Mutating an antibody Fv against a prophage protein

Target, a prophage protein or one domain of it: MEKVNIKVATVSVLSGISEIKKVATDYPSTWNDFPTAIYRTVNTPHFVDGSGEELQTKWSITIELYSKSSLTTIVNNIIEQFGDIGFTGTQRDANTADLKRVIIELSAIVDNKTKYVYSK

Starting Fv, with the heavy and light chains each numbered sequentially: VH: QVQLVQSGPEVKKPGASVKVSCKASGYTSTRFFLSWVRQAPGQGLEWLGWISFDDGSTNYAQKFQGRVTMTTDTSTSTASMELRSLRSDDTAVYYCARDFLFRPRRGGRLESYWDVPWGQGTLVTVSS VL: DIQMTQSPVSLSASVGDRVTITCRASQSIVSLYNWYQQKPGRAPKLLIYYTSNLQTGGPSRFSGRGSETEFSLTISSLQPEDFATYYCQQLYNKPYTFGQGTKLEIK

Folding the sequences together gives this model.
């Protein structure tokens, strides 16, 4: 059974937000594009049946947003869109010395057969 | 099952504008994006931008910013791309294509959007 | 803009050959790219999405793999219908640029 690839959904949401200039999985060596979104996804088995098939997968998404100006509108858009597909979690301001930074952490359980998404 | 059918070829003079249309059918949701891509004769592919079929939001490549306008009309299931201030180097085949990007559906199952068809292309010739 | 450089620009091969086409990005793009096949007079057709995922119904002889800046498309046993031009496209940063193409011709 193929697992649902949440990485594709994540990049679709982030890249579809026109205000975000750059979407990446690694920190840039030079910070030239703002706003920048850095994302990571992690998955772990949530339910595996007696034959070893992973029927449900827990996905966690971490998004770090960096900008010289306010990120409030972008953060609200991200949380709304991920909430629409069943991912919920937290956000926090985590500014650096030179940049505004918001960290968003989201999670859900994905059923690989039905494609439904369950939040806690 | 999405099908994209484009308008016919155009011949234009430098300085004019052209509008290429793309009629979409076979979709069950408006939660997709359409990209516009062009190919000059003997050249590779060049991305112009995308438009969200859902809410009409756009993103244009910087090279075309100020010269391109993309619109949708959901009542006729048609997307359009207008390129203004034409130059001879705008001569190309212009394609619409369903983009890989999608807008997640509220409360629904997570869907796969790997069927990303291209329109047949529209030749735009710019010559004096 | 991220430049995508394909190599080779053209390639001659025989039916049954194993063929590899390479695409290199001017900066790290981390697995966010597609491969397209285009036959003369036709629109491009998606072949591989997000590095290594074969489009539904695509021939299993096509495979993709890649790293931070280098990606390849491999055809394990070339068939007559595989003679076409192949393009890579990065999806990492706008504009979503394509490679210049690799023309695959019969020997």
């Amino acid at each position: 059974m193929e697992k649902v690839n949440i990485k594709v959904a994540t990049v679709s949401v982030l890249s579809g937000i026109s205000e975000i200039k750059k979407v990446a999985t690694d920190y840039p060596s030079t910070w030239n594009d703002f706003p920048t979104a850095i994302y990571r996804t992690v998955n772990t088995p949530h339910f595996v049946d007696g034959s070893g098939e992973e029927l449900q997968t827990k996905w966690s998404i971490t998004i770090e947003l960096y900008s010289k100006s306010s990120l409030t509108t972008i953060v609200n858009n991200i949380i709304e869109q991920f909430g629409d597909i069943g991912f919920t979690g937290t956000q926090r301001d985590a500014n650096t010395a030179d940049l505004k930074r918001v960290i968003i952490e989201l999670s859900a359980i994905v059923d690989n057969k039905t494609k439904y998404v369950y939040s806690k | 099952q999405v099908q994209l059918v484009q308008s016919g070829p155009e011949v234009k003079k430098p300085g004019a504008s052209v509008k290429v249309s793309c009629k979409a059918s076979g979709y069950t949701s408006t939660r997709f994006f359409l990209s516009w891509v062009r190919q000059a004769p003997g050249q590779g592919l060049e991305w112009l931008g995308w438009i969200s079929f859902d809410d009409g939001s756009t993103n244009y490549a910087q090279k075309f910013q100020g010269r391109v306008t993309m619109t949708t009309d959901t009542s006729t299931s048609t997307a359009s791309m207008e390129l203004r201030s034409l130059r001879s180097d705008d001569t190309a085949v212009y394609y619409c294509a369903r983009d890989f990007l999608f807008r997640p559906r509220r409360g629904g199952r997570l869907e796969s959007y790997w069927d990303v068809p291209w329109g047949q292309g529209t030749l735009v010739t710019v010559s004096s | 803009d991220i430049q995508m450089t394909q190599s080779p620009v053209s390639l001659s091969a025989s039916v049954g050959d194993r063929v590899t086409i390479t695409c290199r990005a001017s900066q790290s793009i981390v697995s966010l790219y597609n491969w397209y096949q285009q036959k003369p007079g036709r629109a491009p057709k998606l072949l591989i999405y997000y590095t290594s995922n074969l489009q539904t119904g695509g021939p299993s002889r096509f495979s993709g793999r890649g790293s931070e800046t280098e990606f390849s498309l491999t055809i394990s046993s070339l068939q007559p219908e595989d003679f076409a031009t192949y393009y890579c496209q990065q999806l990492y940063n706008k504009p979503y640029t394509f490679g210049q193409g690799t023309k695959l011709e019969i020997k």

All structures and effects on binding were computed predictions, and none was measured.

Step 1 made heavy R106T and R109S, and the modelled complex seemed far more loosely bound. Both positions lay in CDR-H3, where Arg106 had formed a salt bridge with target Asp84 and Arg109 had rested against target Lys115 and Tyr116. The variant could not be placed reliably on the target. Short, neutral side chains presumably lacked the charge and reach of the arginines. The starting design remained the parent sequence.

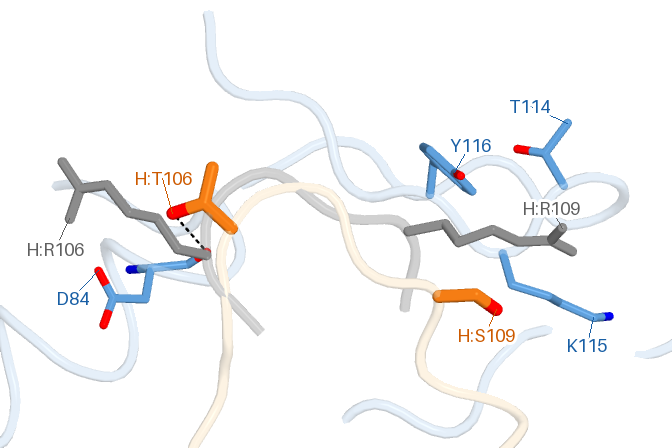
Heavy R109S and R106T near target Asp84, Lys115 and Tyr116, with old side chains gray, new ones orange and target residues blue. Only one of the repeated predictions is pictured each time, with dashes for its possible hydrogen bonds; a bond that most other predictions lack is treated as absent in the text.

Step 2 combined heavy N59S, F102L and L110Y, which I read as a large loss for predicted binding. Asn59, in CDR-H2, had no lasting contact. In CDR-H3, Phe102 had covered Ala9 and Ser12 on a target helix, while Leu110 had nestled among target Val4, Ile85 and Val117 and hydrogen-bonded, backbone to backbone, with Lys115. No dependable complex emerged. Tyrosine may have crowded that aliphatic patch, or leucine covered the helix less well. I kept none of the three.

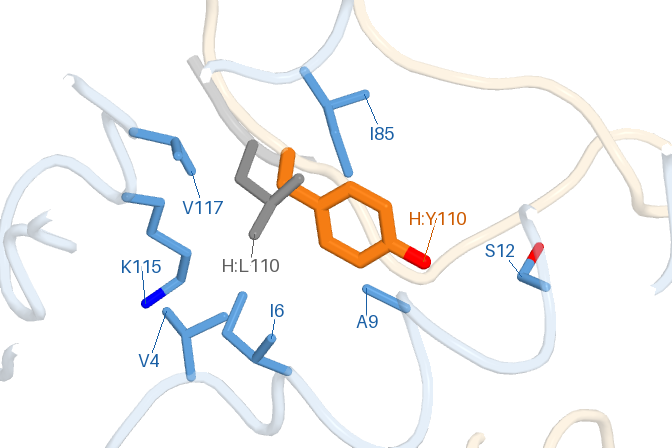
Heavy L110Y near target Val4, Ile85, Lys115 and Val117.

With heavy F33Y, heavy R106Y and light K94E installed in step 3, the binder was predicted to be far inferior. Heavy Phe33, in CDR-H1, had lain against target Gly16, and light Lys94, in CDR-L3, had hydrogen-bonded to the backbone of target Ser15. The variant's position was uncertain. Glutamate cannot normally donate a hydrogen bond to a backbone carbonyl, and tyrosine cannot replace the salt bridge to target Asp84, so either could have contributed. The parent sequence stood.

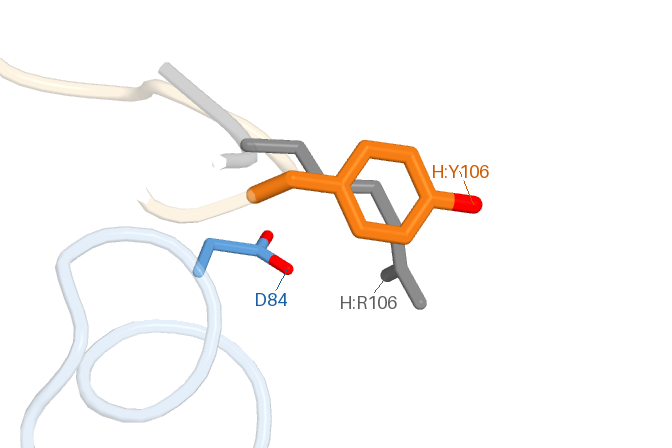
Heavy R106Y beside target Asp84.

In step 4, with heavy R105V, heavy R106H and light K94W, predicted binding suffered badly. Heavy Arg105, in CDR-H3, had only grazed target Asp84 and Ile85, so I suspected the other two mutations more, though there was no trustworthy structure to check. Histidine is shorter than arginine and mostly uncharged, and tryptophan lacks the flexible amine that had reached target Ser15. The set was dropped.

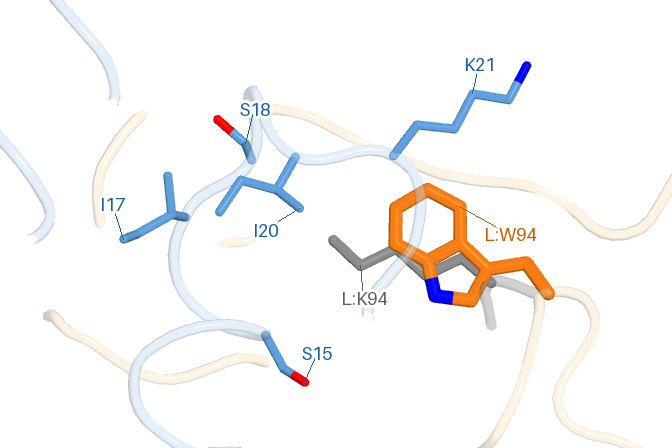
Light K94W near target Ser15, Ile17 and Ile20.

Step 5 tried heavy F33I, W50T and G108T: a probable impairment of binding. Phe33 and Trp50, the latter in CDR-H2, had both met target Gly16, while Gly108 in CDR-H3 had brushed target Tyr116. The variant found no convincing placement. Glycine leaves its backbone open to a flat ring, and smaller, branched side chains may have covered target Gly16 poorly. I stayed with the parent sequence.

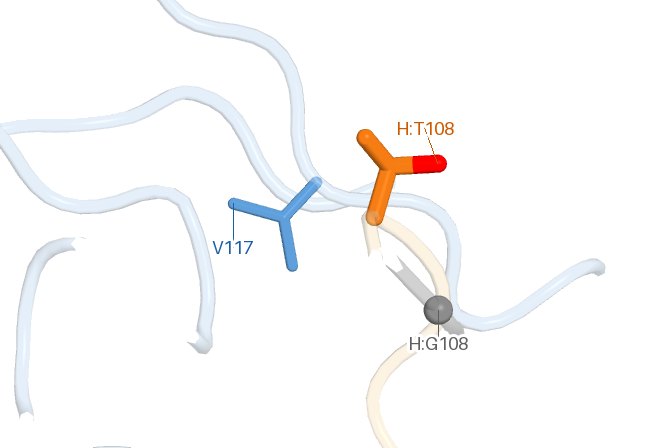
Heavy G108T beside target Val117.

Step 6 paired heavy R106Y with light V30K, and the Fv was predicted to bind the target far worse. Light Val30, in CDR-L1, had only skimmed target Thr25 and Asp26. Lysine might have suited that aspartate, but the complex was too uncertain to show it. Every replacement of heavy Arg106 had accompanied a large loss, which implicated the salt bridge to target Asp84, although it was never mutated alone. Neither mutation was retained.

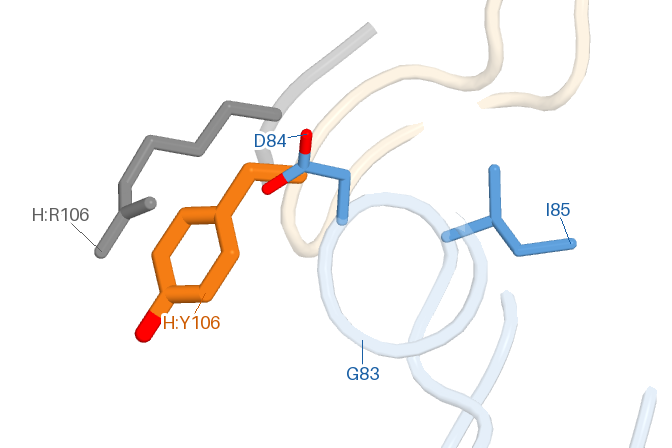
Heavy R106Y near target Gly83, Asp84 and Ile85.

With heavy L110F and light L32Y in step 7, the predicted complex seemed much looser. Light Leu32, in CDR-L1, had made glancing contact with target Val11 and Tyr39, whereas heavy Leu110 had been well seated among target Val4, Ile85 and Val117. Without a reliable structure I could only infer that a rigid ring fitted the heavy Leu110 site poorly, or that the new tyrosine was unwelcome. Both were discarded.

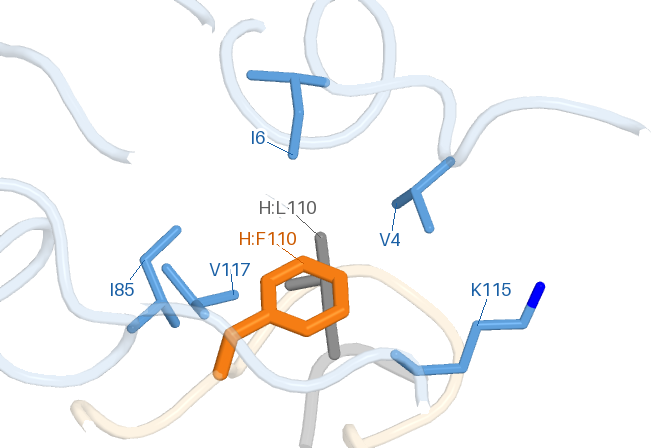
Heavy L110F near target Val4, Ile85 and Val117.

Step 8 made light Y50S and Y96F, to my eye a non-event for predicted binding. Tyr50, in CDR-L2, had leaned on target Val8 and Val11, and serine lost that contact. Position 96, in CDR-L3, grazed target Ser15 with or without its hydroxyl. Elsewhere, heavy Gly108 gained a backbone hydrogen bond with target Val117, and light Asn93 met target Val23 and bonded to its backbone, while heavy Arg106 lost its packing against target Asp84. These shifts may have balanced out, suggesting that light Tyr50 was dispensable here. The parent sequence was unchanged.

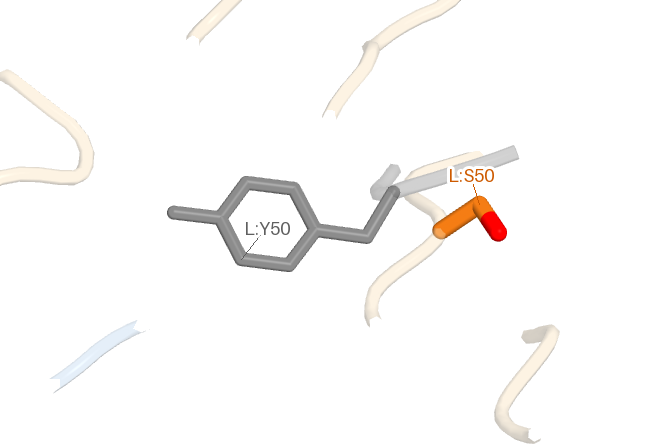
Light Y50S, with the old binder overlaid on the new pose and no target residue near enough to draw.

With heavy L110Q and light K94W installed in step 9, the binder was expected to be much weaker. Glutamine brought a polar amide to the position that had faced the hydrophobic target Val4, Ile85 and Val117, and tryptophan again removed the amine that had bonded to target Ser15. The binding mode was unresolved, so I could not apportion the loss. I carried neither forward.

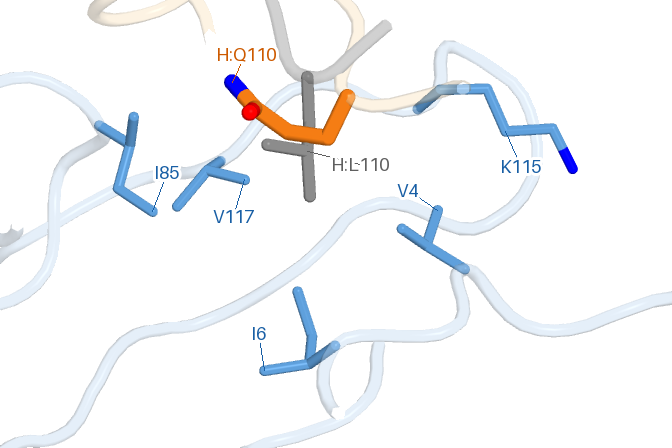
Heavy L110Q near target Val4, Ile85 and Val117.

In step 10, with heavy W50N, heavy R103T and light Y50I, modelled binding suffered heavily. Heavy Trp50 had covered target Gly16, heavy Arg103 in CDR-H3 had just reached target Gln81, and light Tyr50 had met target Val8 and Val11. The variant had no settled position. Since step 8 had tolerated losing the light tyrosine, the missing ring over target Gly16 seemed the likelier cause, though isoleucine need not behave like serine. The mutations were set aside.

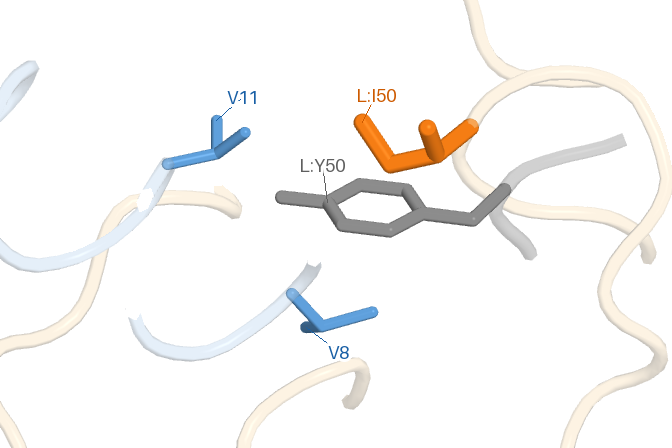
Light Y50I near target Val8 and Val11.

Step 11 tried heavy W50T, F102Y and L110W: probably a severe impairment of binding. Together they shrank the cover over target Gly16, added a hydroxyl to the ring beside target Ala9 and Ser12, and put a bulky indole at the patch around target Ile85. No credible complex was obtained. Tyrosine, phenylalanine, glutamine and tryptophan at heavy 110 had all accompanied large losses, consistent with a site that favored leucine's shape and hydrophobicity. The parent sequence stayed.

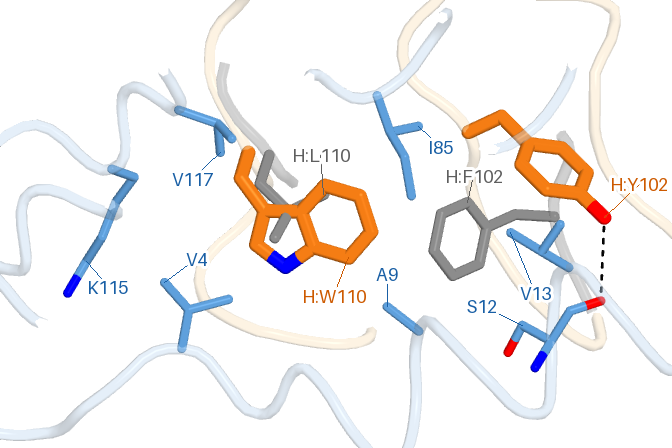
Heavy L110W and F102Y near target Val4, Ala9, Ser12, Ile85 and Val117.

Step 12 paired light V30D with light L32F, and the Fv was predicted to bind the target better. Where Leu32 had hardly reached target Val11 and Tyr39, Phe32 lay firmly against both and against Thr25. Asp30 only brushed target Thr25, without valine's faint contact to Asp26, and heavy Arg106 lost its packing against target Asp84. The larger ring probably filled spare room, although the pair was not separated. It also made me suspect heavy L110F more in step 7, with the caveat that light 32 had carried an extra hydroxyl there. This variant became the parent sequence.

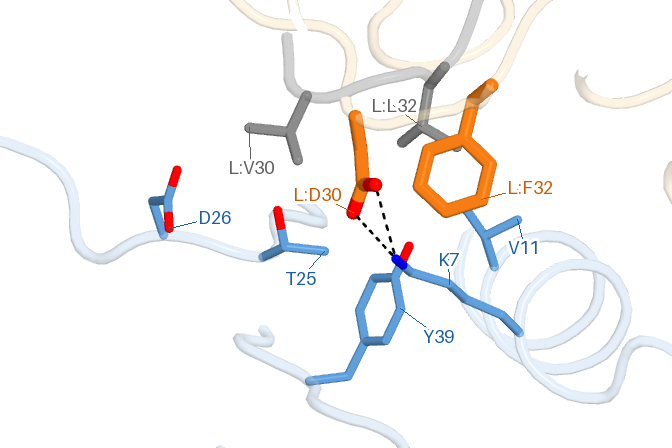
Light L32F and V30D near target Val11, Thr25, Asp26 and Tyr39.

With heavy E111D and light T51A in step 13, the modelled complex seemed more tightly bound. Heavy Asp111, in CDR-H3, lay against target Lys115 as glutamate had, keeping a negative charge beside the lysine. Light position 51, in CDR-L2, had no persistent contact before or after. Elsewhere, light Phe32 reached target Val23 and light Asn93 gained a hydrogen bond to target Lys22. The mutated residues' own contacts did not explain the gain, though the loops may have settled differently. Both mutations joined the parent sequence.

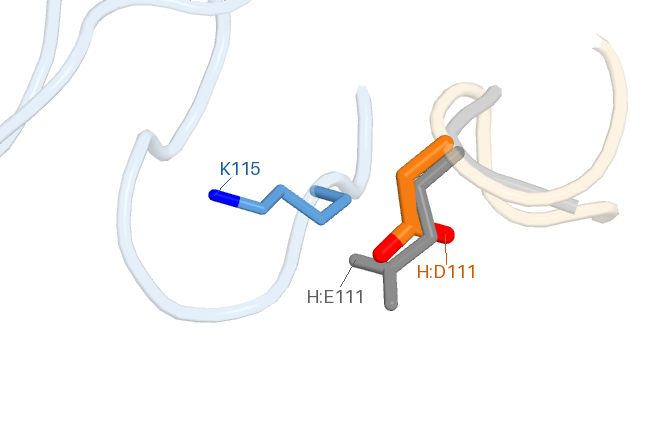
Heavy E111D beside target Lys115.

Step 14 combined heavy F33N, heavy P104Q and light N93W, which I took as a large loss for predicted binding. Heavy Phe33 had covered target Gly16, heavy Pro104 in CDR-H3 had sat against target Val13, Gln81 and Ile85, and light Asn93 in CDR-L3 had bonded to target Lys22. The variant's placement was unreliable. Polar amides had replaced nonpolar rings in the heavy chain, and losing proline may also have loosened the loop. I kept the parent sequence from step 13.

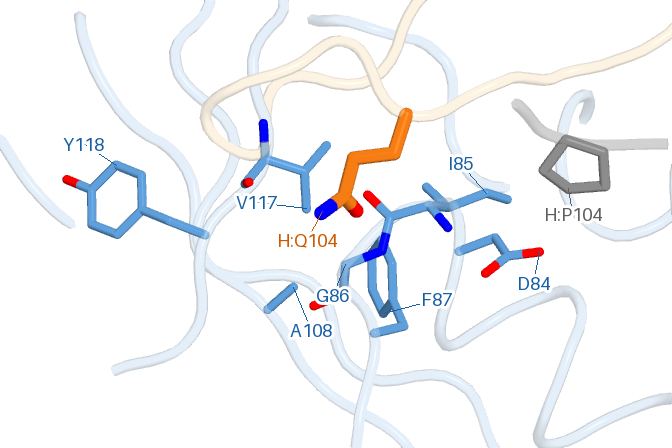
Heavy P104Q, overlaid on the earlier design's pose, near target Asp84, Ile85 and Val117.

With heavy F33P, light F32W and light N53I installed in step 15, the binder was predicted to be greatly inferior. Light Phe32 had fitted against target Val11, Val23, Ala24, Thr25 and Tyr39, and light Asn53, in CDR-L2, had hydrogen-bonded to target Asn5. No clear binding mode remained. Tryptophan may have overfilled its site, isoleucine's side chain could not hydrogen-bond, and proline removed the aromatic ring from target Gly16. None was kept.

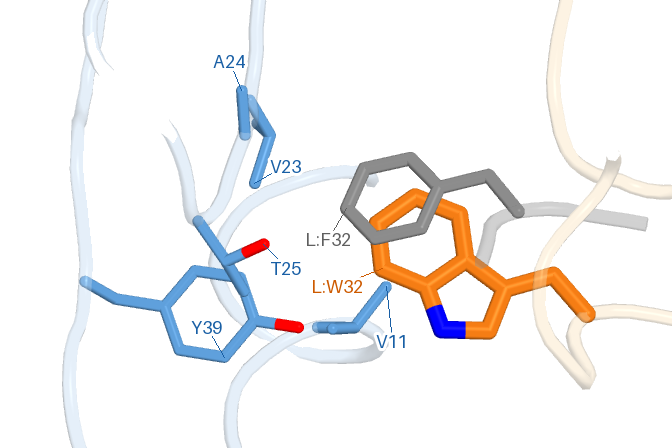
Light F32W near target Val11, Val23, Ala24, Thr25 and Tyr39.

In step 16, with heavy F32Y, heavy G108R and light P95K, predicted binding improved. Heavy 32 in CDR-H1 and light 95 in CDR-L3 made no lasting contact before or after. Heavy Gly108 had none in the parent sequence either, but Arg108 stretched along target Ile85, Gly86 and Tyr116, hydrogen-bonded to Ser119 and paired its backbone with Val117. In the light chain, Tyr92 took over from Asn93 in bonding to target Lys22, Lys94 regained its bond to target Ser15 and rested against it, and Phe32 lost target Thr25. Arginine's long stem and polar tip were the likeliest source of the gain, though not isolated. Threonine in step 5 had lacked that reach, but had also come with the loss of two aromatic rings. All three mutations were kept.

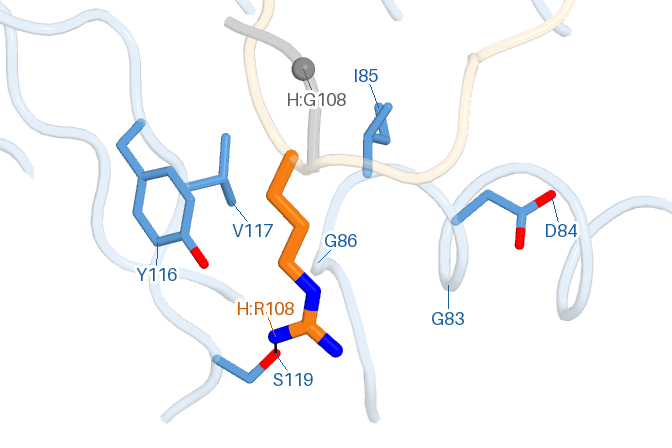
Heavy G108R, with the old binder overlaid on the new pose, near target Ile85, Gly86, Tyr116, Val117 and Ser119.

The step 16 variant was the best overall, with a confidently modelled interface and predicted binding far better than at the start. It carried heavy F32Y, G108R and E111D and light V30D, L32F, T51A and P95K.

Final Fv: VH: QVQLVQSGPEVKKPGASVKVSCKASGYTSTRYFLSWVRQAPGQGLEWLGWISFDDGSTNYAQKFQGRVTMTTDTSTSTASMELRSLRSDDTAVYYCARDFLFRPRRGRRLDSYWDVPWGQGTLVTVSS VL: DIQMTQSPVSLSASVGDRVTITCRASQSIDSFYNWYQQKPGRAPKLLIYYASNLQTGGPSRFSGRGSETEFSLTISSLQPEDFATYYCQQLYNKKYTFGQGTKLEIK

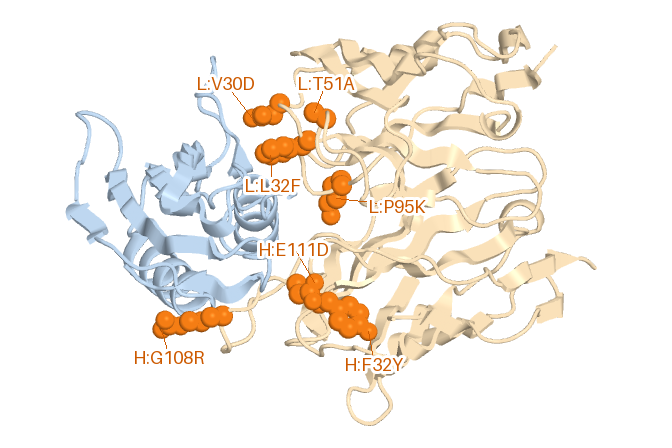
The whole final complex, with the target pale blue, the binder pale orange and side chains that differ from the start as orange spheres.

The predictions favored a CDR-H3 that spanned the target's helices and its strand from Lys115 to Val117. That meant nonpolar heavy Leu101, Phe102 and Pro104 along target Ala9 to Gly16, leucine at heavy 110 among target Val4, Ile85 and Val117, and backbone hydrogen bonds to the strand. Around these, they favored arginine at heavy 106 for target Asp84, a long arginine at heavy 108 reaching target Ser119, and aspartate at heavy 111 beside target Lys115. Aromatic heavy Phe33 and Trp50 also seemed worth keeping, although only Phe33 still met target Gly16 in the final model.

In the light chain, they favored phenylalanine at 32 against target Val11, Val23, Ala24 and Tyr39, and lysine at 94 bonding to the target backbone at Ser15, Ile17 and Ile20. Light Asn53 and Tyr92 supplied polar partners for target Asn5 and Lys22. Light Asp30 ended up bonded to target Thr25, but lay close to the like-charged Asp26, a possible liability.

They argued against aromatic or polar residues at heavy 110, removing the positive charge at heavy 106 or light 94, and replacing the rings at heavy 33 and 50. Each of these lessons was an inference from combined mutations. The predicted gains came with the main contacts left intact and changes made at their edges, notably where a small side chain had left target surface uncovered.